# Reshaping a nanobody against an alpha-glucosidase C-terminal domain

An arginine sits beside a patch of phenylalanines on the target, an alpha-glucosidase C-terminal domain-containing protein from Membranihabitans marinus. The binder is a nanobody, numbered sequentially along its chain. All structures here are computer models, and all binding outcomes are predictions drawn from them.

Target sequence: MQSGSVEVLHVNPDKNLFFFRRFAEEDPGEILVLLNFSNSEQAFEFELARAGRYHAVLTDEDWDLEEGSYSSTIPGSTARVLKRIGE

Starting nanobody: EVQLQESGGGLVQAGGSLRLSCAASGSTFSNADMGWYRQAPGKQREVVAVIINYGFLGYVDSVKGRFTISRDNAKNTVYLQMNSLKPEDTAVYYCNVDVGGNGINDEWGKGTLVTVSS

A model of the two together, with the target as the first chain:
């Protein structure tokens, strides 16, 4: 699919963190883009609308994410692109 | 499927410049999110710079102010302009794309080697 929309999930310029949600209007699929451009591991929080199993397409990992407030850490100089693949 | 070709690497003295290219083929390029990544020997692959559908440009702290990511849709090409190069920038540089938000290629290419000598 060529079209997509973006929603900002979290932006903290002081920590150099930028999190976005990418989605298509007519497709339940969803992609999370989590970026830590700093040199160090950073703690983060964001609100996630849909719980589910997410596949990290850049690192070949799977994450189980909870609906609501999600908090964790992300290593320095790390990008995560998470595609929702199921419940 | 998008096919990617990185080029432009080489040996350069500290303080010098290089311009890396990432040419894409096999589908349209215009809505892709793009990223440059690098991996030094014995280290994990790190993000360097990203461009999100022309709306967001991000750079890792160690390259901010020195590197510039850009794209040329007519040529289906993304560039990484690297200025004021340092020995710690030595790595194999890779690009990857998320064509139209459908996901990113599962396989990394061979990349292009950048060696910065002191």
């Amino acid at each position: 699919m060529q079209s997509g929309s973006v929603e900002v999930l979290h932006v903290n310029p002081d920590k150099n963190l930028f999190f976005f949600r990418r989605f298509a209007e007519e497709d339940p699929g969803e992609i999370l883009v989590l970026l830590n451009f700093s040199n160090s591991e950073q703690a983060f929080e964001f609100e996630l609308a849909r719980a589910g199993r997410y596949h990290a397409v850049l690192t070949d990992e799977d994450w189980d994410l909870e609906e609501g407030s999600y908090s964790s850490t992300i290593p320095g100089s790390t990008a995560r692109v998470l595609k929702r693949i199921g419940e | 499927e998008v096919q990617l070709q990185e080029s432009g690497g080489g040996l350069v003295q500290a303080g010098g410049s290089l311009r890396l290219s990432c040419a894409a083929s096999g589908s349209t390029f215009s809505n892709a999110d793009m990223g440059w990544y690098r991996q030094a020997p014995g280290k994990q692959r790190e993000v360097v710079a990203v461009i999100i559908n022309y709306g967001f440009l991000g750079y890792v702290d160690s390259v901010k102010g020195r590197f510039t990511i850009s794209r040329d849709n007519a040529k289906n090409t993304v560039y990484l302009q690297m200025n004021s190069l340092k020995p710690e920038d030595t790595a194999v540089y890779y690009c990857n794309v998320d064509v139209g938000g459908n996901g990113i290629n599962d396989e990394w290419g061979k990349g292009t080697l950048v060696t910065v000598s002191s």

That arginine, target R22, forms a salt bridge with binder D33 in CDR1. In CDR2, binder F56 lies against target F18, F20 and F37, while the framework covers target F37, L58 and S77 to A79. Each variant changes the parent sequence, meaning the best nanobody so far, and is compared with it.

## Variant 1

The changes are N to S at position 53 (CDR2), G to N at 100 and D to F at 106 (both CDR3). The old residues only graze target R22, Q2 and V57, respectively.

This variant is predicted to bind far better and becomes the parent sequence. Binder F106 packs against target V57, L58 and V81, and binder I52 gains target F20. An aromatic ring plausibly suits that nonpolar patch better than a carboxylate, though no change is tested alone.

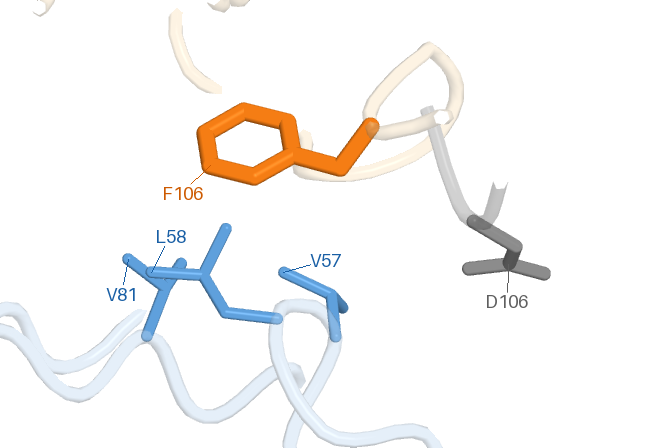
D to F at position 106 beside target V57, L58 and V81, with the old side chain gray, the new one orange and the target blue. Each close-up shows one of several predicted models, with close polar atoms joined by dashes; only those that persist from model to model count as bonds in the text.

## Variant 2

Here D becomes W at position 33, I becomes W at 52, F becomes Y at 56 and N becomes Y at 102. In the parent, these hold target R22, F20, the phenylalanine patch and K83, respectively.

The set is predicted to bind worse. The binder shifts, and although its W52 reaches the phenylalanines, Y56 loses them and the salt bridge disappears. These losses may outweigh the added packing.

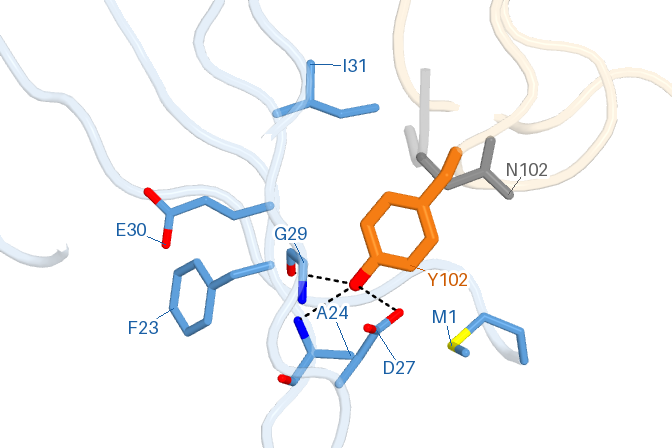
N to Y at position 102, near target M1, A24, D27 and G29.

## Variant 3

This variant changes N to Y at position 31, I to F at 52, G to V at 58 and F to Y at 106. Binder N31 and G58 brush the target, I52 contacts target F20, and F106 covers the V57 patch.

Binding is predicted to be far worse, and no reliable complex emerges. Every replacement is larger, so crowding is one possibility.

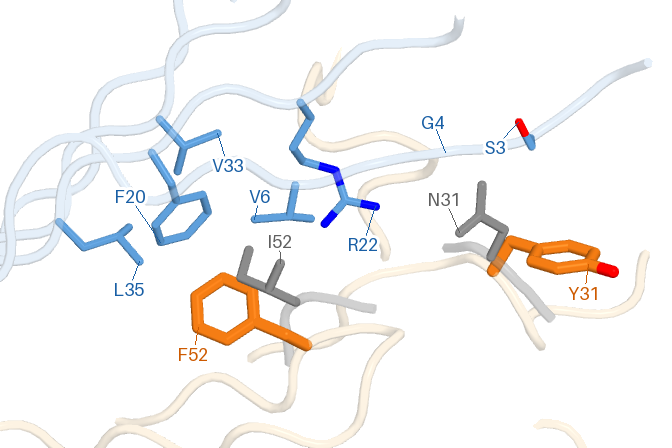
I to F at position 52 and N to Y at 31, with target S3, G4, F20 and R22.

## Variant 4

The changes are S to V at position 53, Y to L at 54, G to R at 101 and F to R at 106. Binder Y54 rests on target V6 and F106 on the V57 patch, while S53 and G101 skim target R22.

Together they are predicted to destabilize the complex greatly, leaving the binder's placement uncertain. Arginine may be ill suited both to the nonpolar patch and to the neighborhood of positive R22.

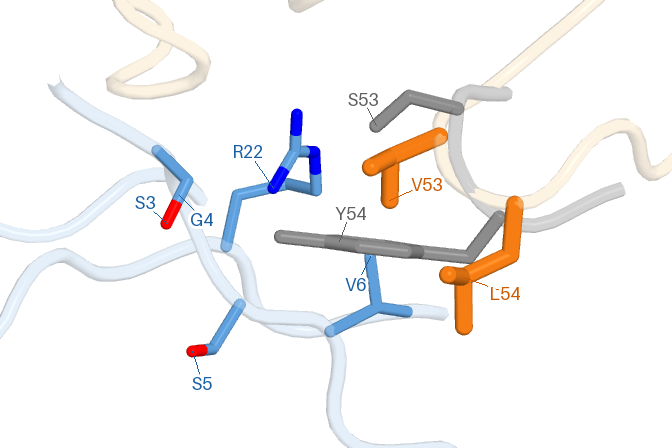
Y to L at position 54 and S to V at 53, near target V6 and R22.

## Variant 5

Within CDR2, F becomes V at position 56 and G becomes W at 58. Binder F56 lies on the target's phenylalanines, and G58 just reaches target F37.

The pair is predicted to bind far worse, with no dependable model. Valine probably covers too little of the patch, tryptophan may not fit, or both.

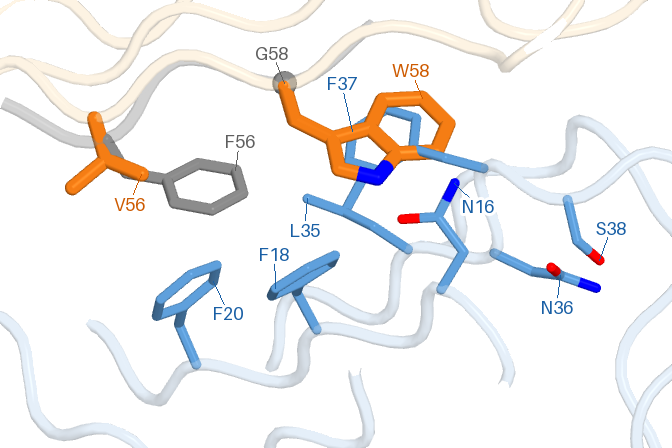
F to V at position 56 and G to W at 58, with target F18, F20, L35 and F37.

## Variant 6

This variant changes G to R at position 55 in CDR2 and I to Y at 104 in CDR3. Neither old residue keeps a steady hold on the target.

It is predicted to bind better, and both changes are kept. Binder R55 brushes target V6, which binder Y54 stops packing against, and Y104 finds no consistent partner. These contacts do not explain the gain.

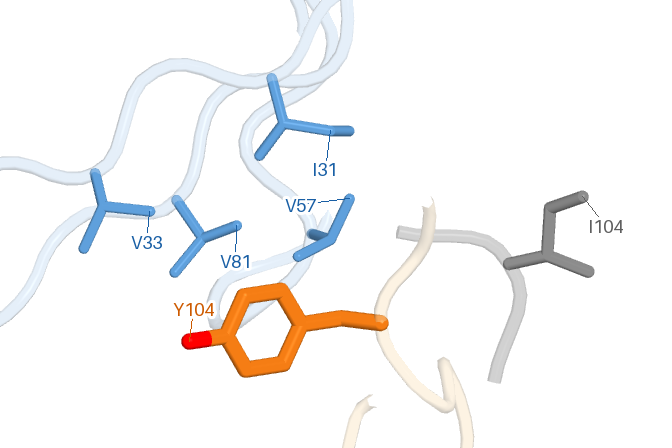
I to Y at position 104, with target I31, V33, V57 and V81.

## Variant 7

Next come N to Q at position 31, I to K at 52 and F to Y at 56. Binder N31 now hydrogen-bonds to target G4 and R22, while I52 and F56 share target F20.

The variant is predicted to bind far worse and cannot be placed with confidence. Burying a charge and a hydroxyl against the phenylalanines is probably costly.

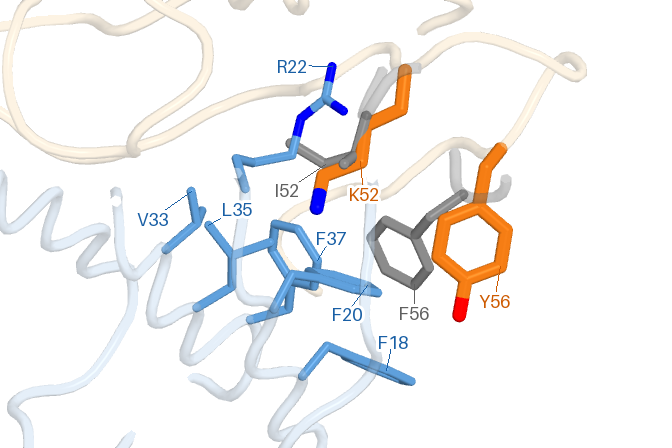
F to Y at position 56 and I to K at 52, beside target F18, F20, R22 and F37.

## Variant 8

N becomes Y at position 31, and G becomes P at 101. Binder N31 hydrogen-bonds to target G4 and R22, and G101 lightly contacts both.

These changes are predicted to destabilize the complex. Binder P101 packs against target R22, F23, G29 and E30, but Y31 detaches and F56 loses target F20. The new packing apparently cannot repay those losses.

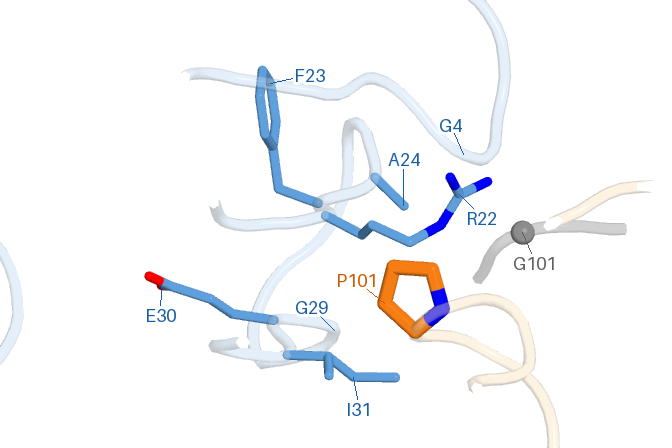
G to P at position 101, near target R22, F23, G29 and E30.

## Variant 9

The changes are N to H at position 31, I to E at 52 and Y to N at 59. The old residues bond to target G4 and R22, pack against F20 and graze F37, respectively.

Despite a new salt bridge from binder D98 to target R22, the variant is predicted to bind far worse. Binder H31 loses contact and E52 hardly reaches target F20, suggesting that an extra charge pair cannot replace a close fit.

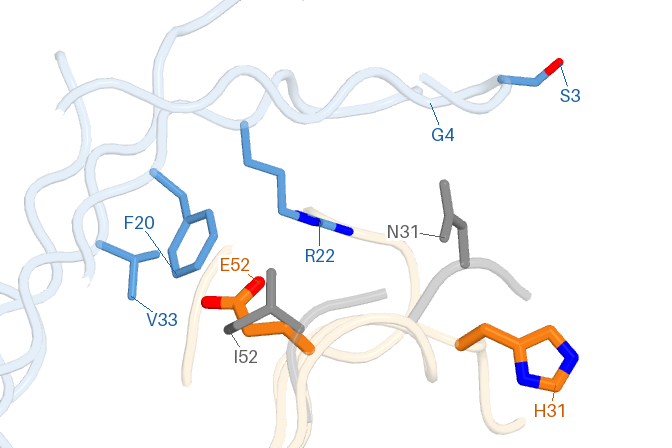
I to E at position 52 and N to H at 31, with target G4, F20, R22 and V33.

## Variant 10

Here S becomes D at position 53, G becomes R at 58 and F becomes E at 106. Binder S53 skims target V6 and R22, G58 skims target F37, and F106 rests on target V57.

Predicted binding is far worse, and no convincing arrangement is found. Charges at 58 and 106 would face nonpolar surfaces, a likely penalty.

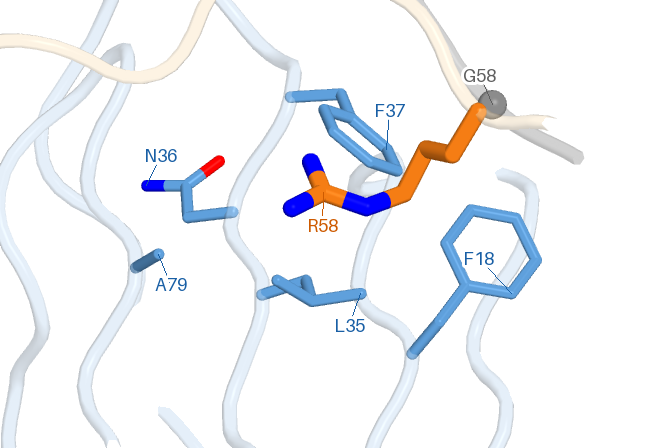
G to R at position 58, near target F18, L35, F37 and A79.

## Variant 11

In CDR1, T becomes D at position 28 and D becomes W at 33. Binder T28 has no regular partner, whereas D33 pairs with target R22.

The result is predicted to destabilize the complex greatly. Binder W33 packs against target V33 and V81, but the salt bridge goes, as does binder N31's bond to target G4. The lost charge pairing is the likeliest cause.

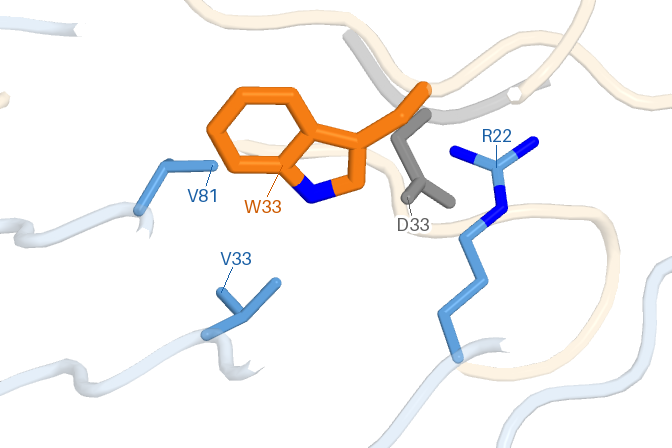
D to W at position 33, with target R22, V33 and V81.

## Variant 12

This variant changes S to N at position 30 and D to N at 33. Binder S30 hydrogen-bonds to the backbone of target Q2, and D33 holds target R22.

It is predicted to bind far worse, with no trustworthy model. Asparagine keeps aspartate's shape without its charge, so the charge seems important, although position 30 may contribute.

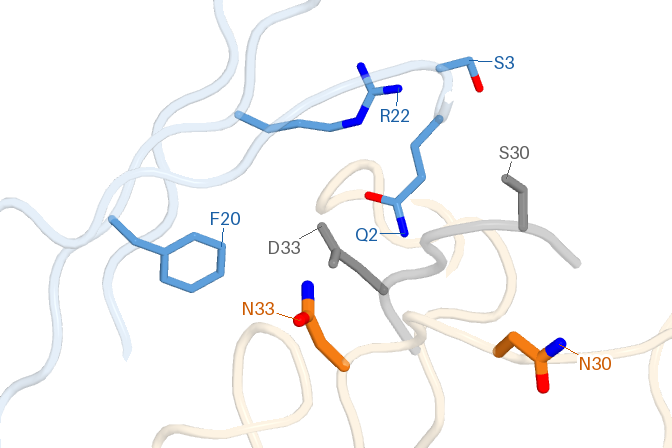
D to N at position 33 and S to N at 30, near target Q2, S3 and R22.

## Variant 13

The changes are M to L at position 34, L to I at 57, V to P at 99 and N to M at 102. Only binder N102 touches the target, lightly, at I31.

The set is predicted to stabilize the complex and becomes the parent sequence. Binder M102 settles against target G4, A24 and D27, perhaps because its flexible chain can follow that surface. The other replacements stay off the target, though proline might help by stiffening CDR3.

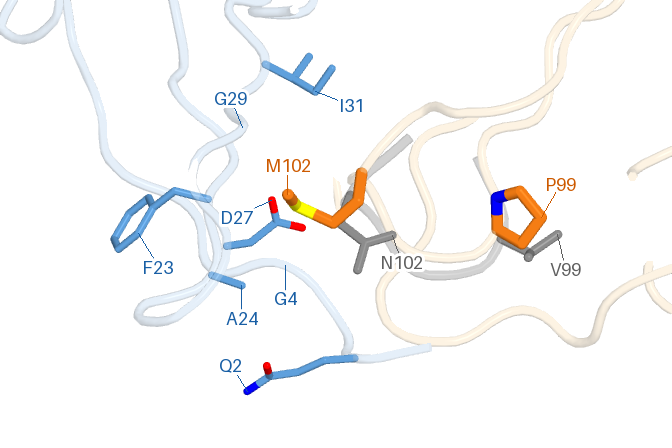
N to M at position 102 and V to P at 99, with target G4, A24 and D27.

## Variant 14

N becomes W at position 31, G becomes Q at 101 and M becomes L at 102. Binder N31 bonds to target G4 and R22, G101 brushes target R22 and I31, and M102 lies on target G4, A24 and D27.

This combination is predicted to bind far worse. The binder shifts, W31 and L102 lose contact, and R55 gives up the packing and hydrogen bond it now makes with target V6 in the parent. Bulk at 31 or 101 may force the move.

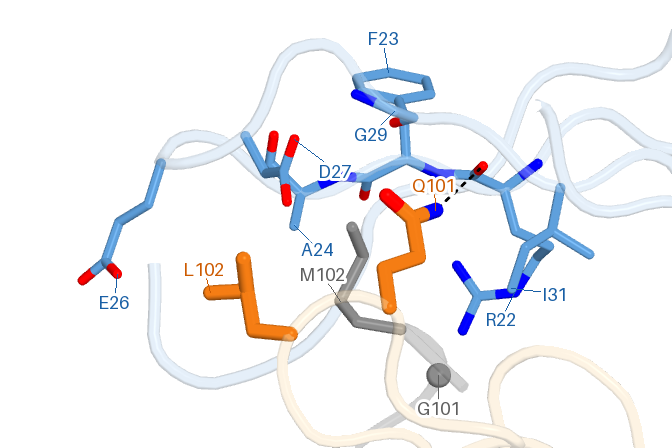
M to L at position 102 and G to Q at 101, near target R22, A24, D27 and I31.

## Variant 15

The changes are D to Y at position 33, G to V at 58 and G to D at 103. The old residues pair with target R22, graze F37 and make a backbone hydrogen bond to K83, respectively.

They are predicted to destabilize the complex greatly, and its structure is uncertain. Removing the salt bridge and replacing glycines could each do harm.

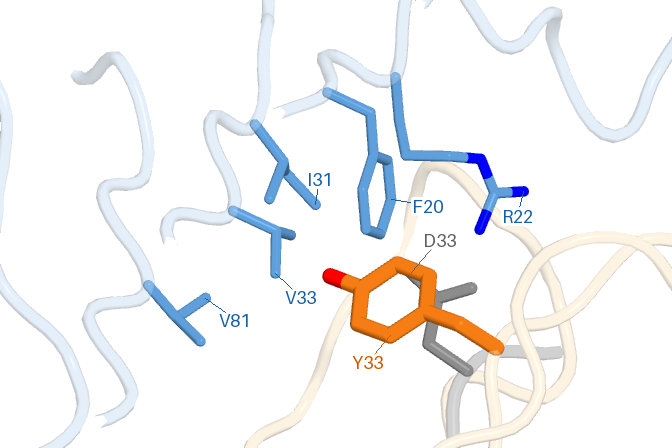
D to Y at position 33, with target F20, R22, I31 and V33.

## Variant 16

Here G becomes L at position 58, Y becomes L at 59, M becomes L at 102 and Y becomes M at 104. Binder G58 and Y59 skim target F37, M102 covers target G4, A24 and D27, and Y104 now meets target M1.

The variant is predicted to bind far worse. Binder L58 packs against the phenylalanines, but hydrogen bonds from binder N31 to target G4 and binder E46 to target S77 vanish. A side chain at 58 may wedge the surfaces apart.

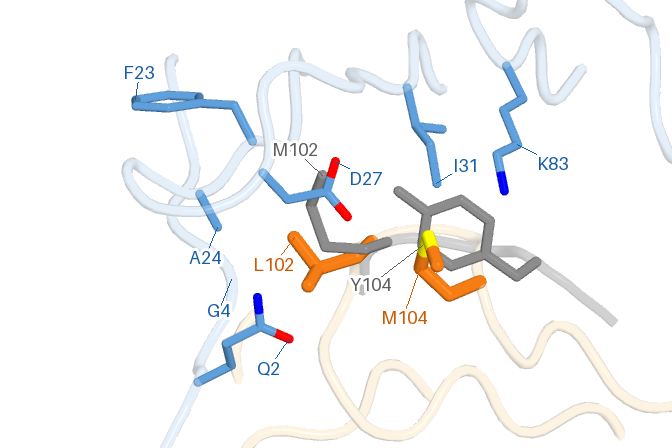
M to L at position 102 and Y to M at 104, near target G4, F23, A24 and K83.

## Variant 17

This variant changes N to H at position 31, I to D at 52, S to Y at 53 and M to R at 102. The old residues contact target G4 and R22, F20, V6 and R22, and the A24 loop, respectively.

Binding is predicted to be far worse. Binder D52 forms a salt bridge with target R22, but the nanobody shifts, H31 and Y53 sit free, and R102 merely grazes target K83. Again, a new charge pair seems a poor trade for packing.

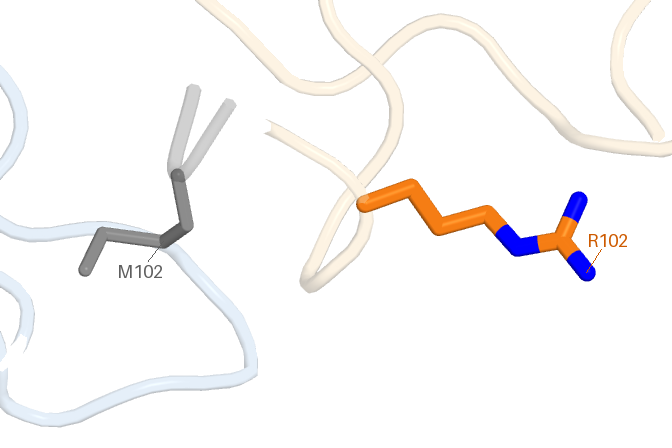
M to R at position 102, with no target residue close enough to draw.

## What this target wants

The best design is variant 13, which also carries the changes from variants 1 and 6. It is predicted to bind far better than the starting nanobody, with a confidently modeled interface.

Final sequence: EVQLQESGGGLVQAGGSLRLSCAASGSTFSNADLGWYRQAPGKQREVVAVIISYRFIGYVDSVKGRFTISRDNAKNTVYLQMNSLKPEDTAVYYCNVDPNGMGYNFEWGKGTLVTVSS

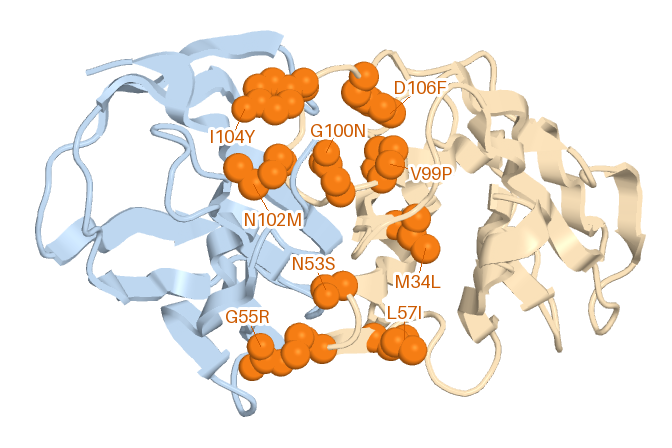
The final complex, with the target pale blue, the binder pale orange and the changed side chains as orange spheres.

The predictions favor a negative charge at binder position 33 for target R22, and a compact asparagine at 31 to bond with the backbone of target G4. The phenylalanine patch is best met by binder V50, I52 and F56, with glycine at 58. Binder Y37, E46, V47, V60, D61 and W108 supply framework contacts, though none was varied.

At the edges, the models favor R55 against target V6, N100 bonding to target G4, flexible M102 on the A24 loop and Y104 against target M1. F106 belongs to the largest predicted gain, although its packing is less consistent in later models.

Because changes came in groups, individual contributions remain inferences. The predictions argue against neutralizing position 33, enlarging 31, 58 or 101, putting charge or large rings at 52, and exchanging the phenylalanines at 56 and 106 for polar or smaller side chains.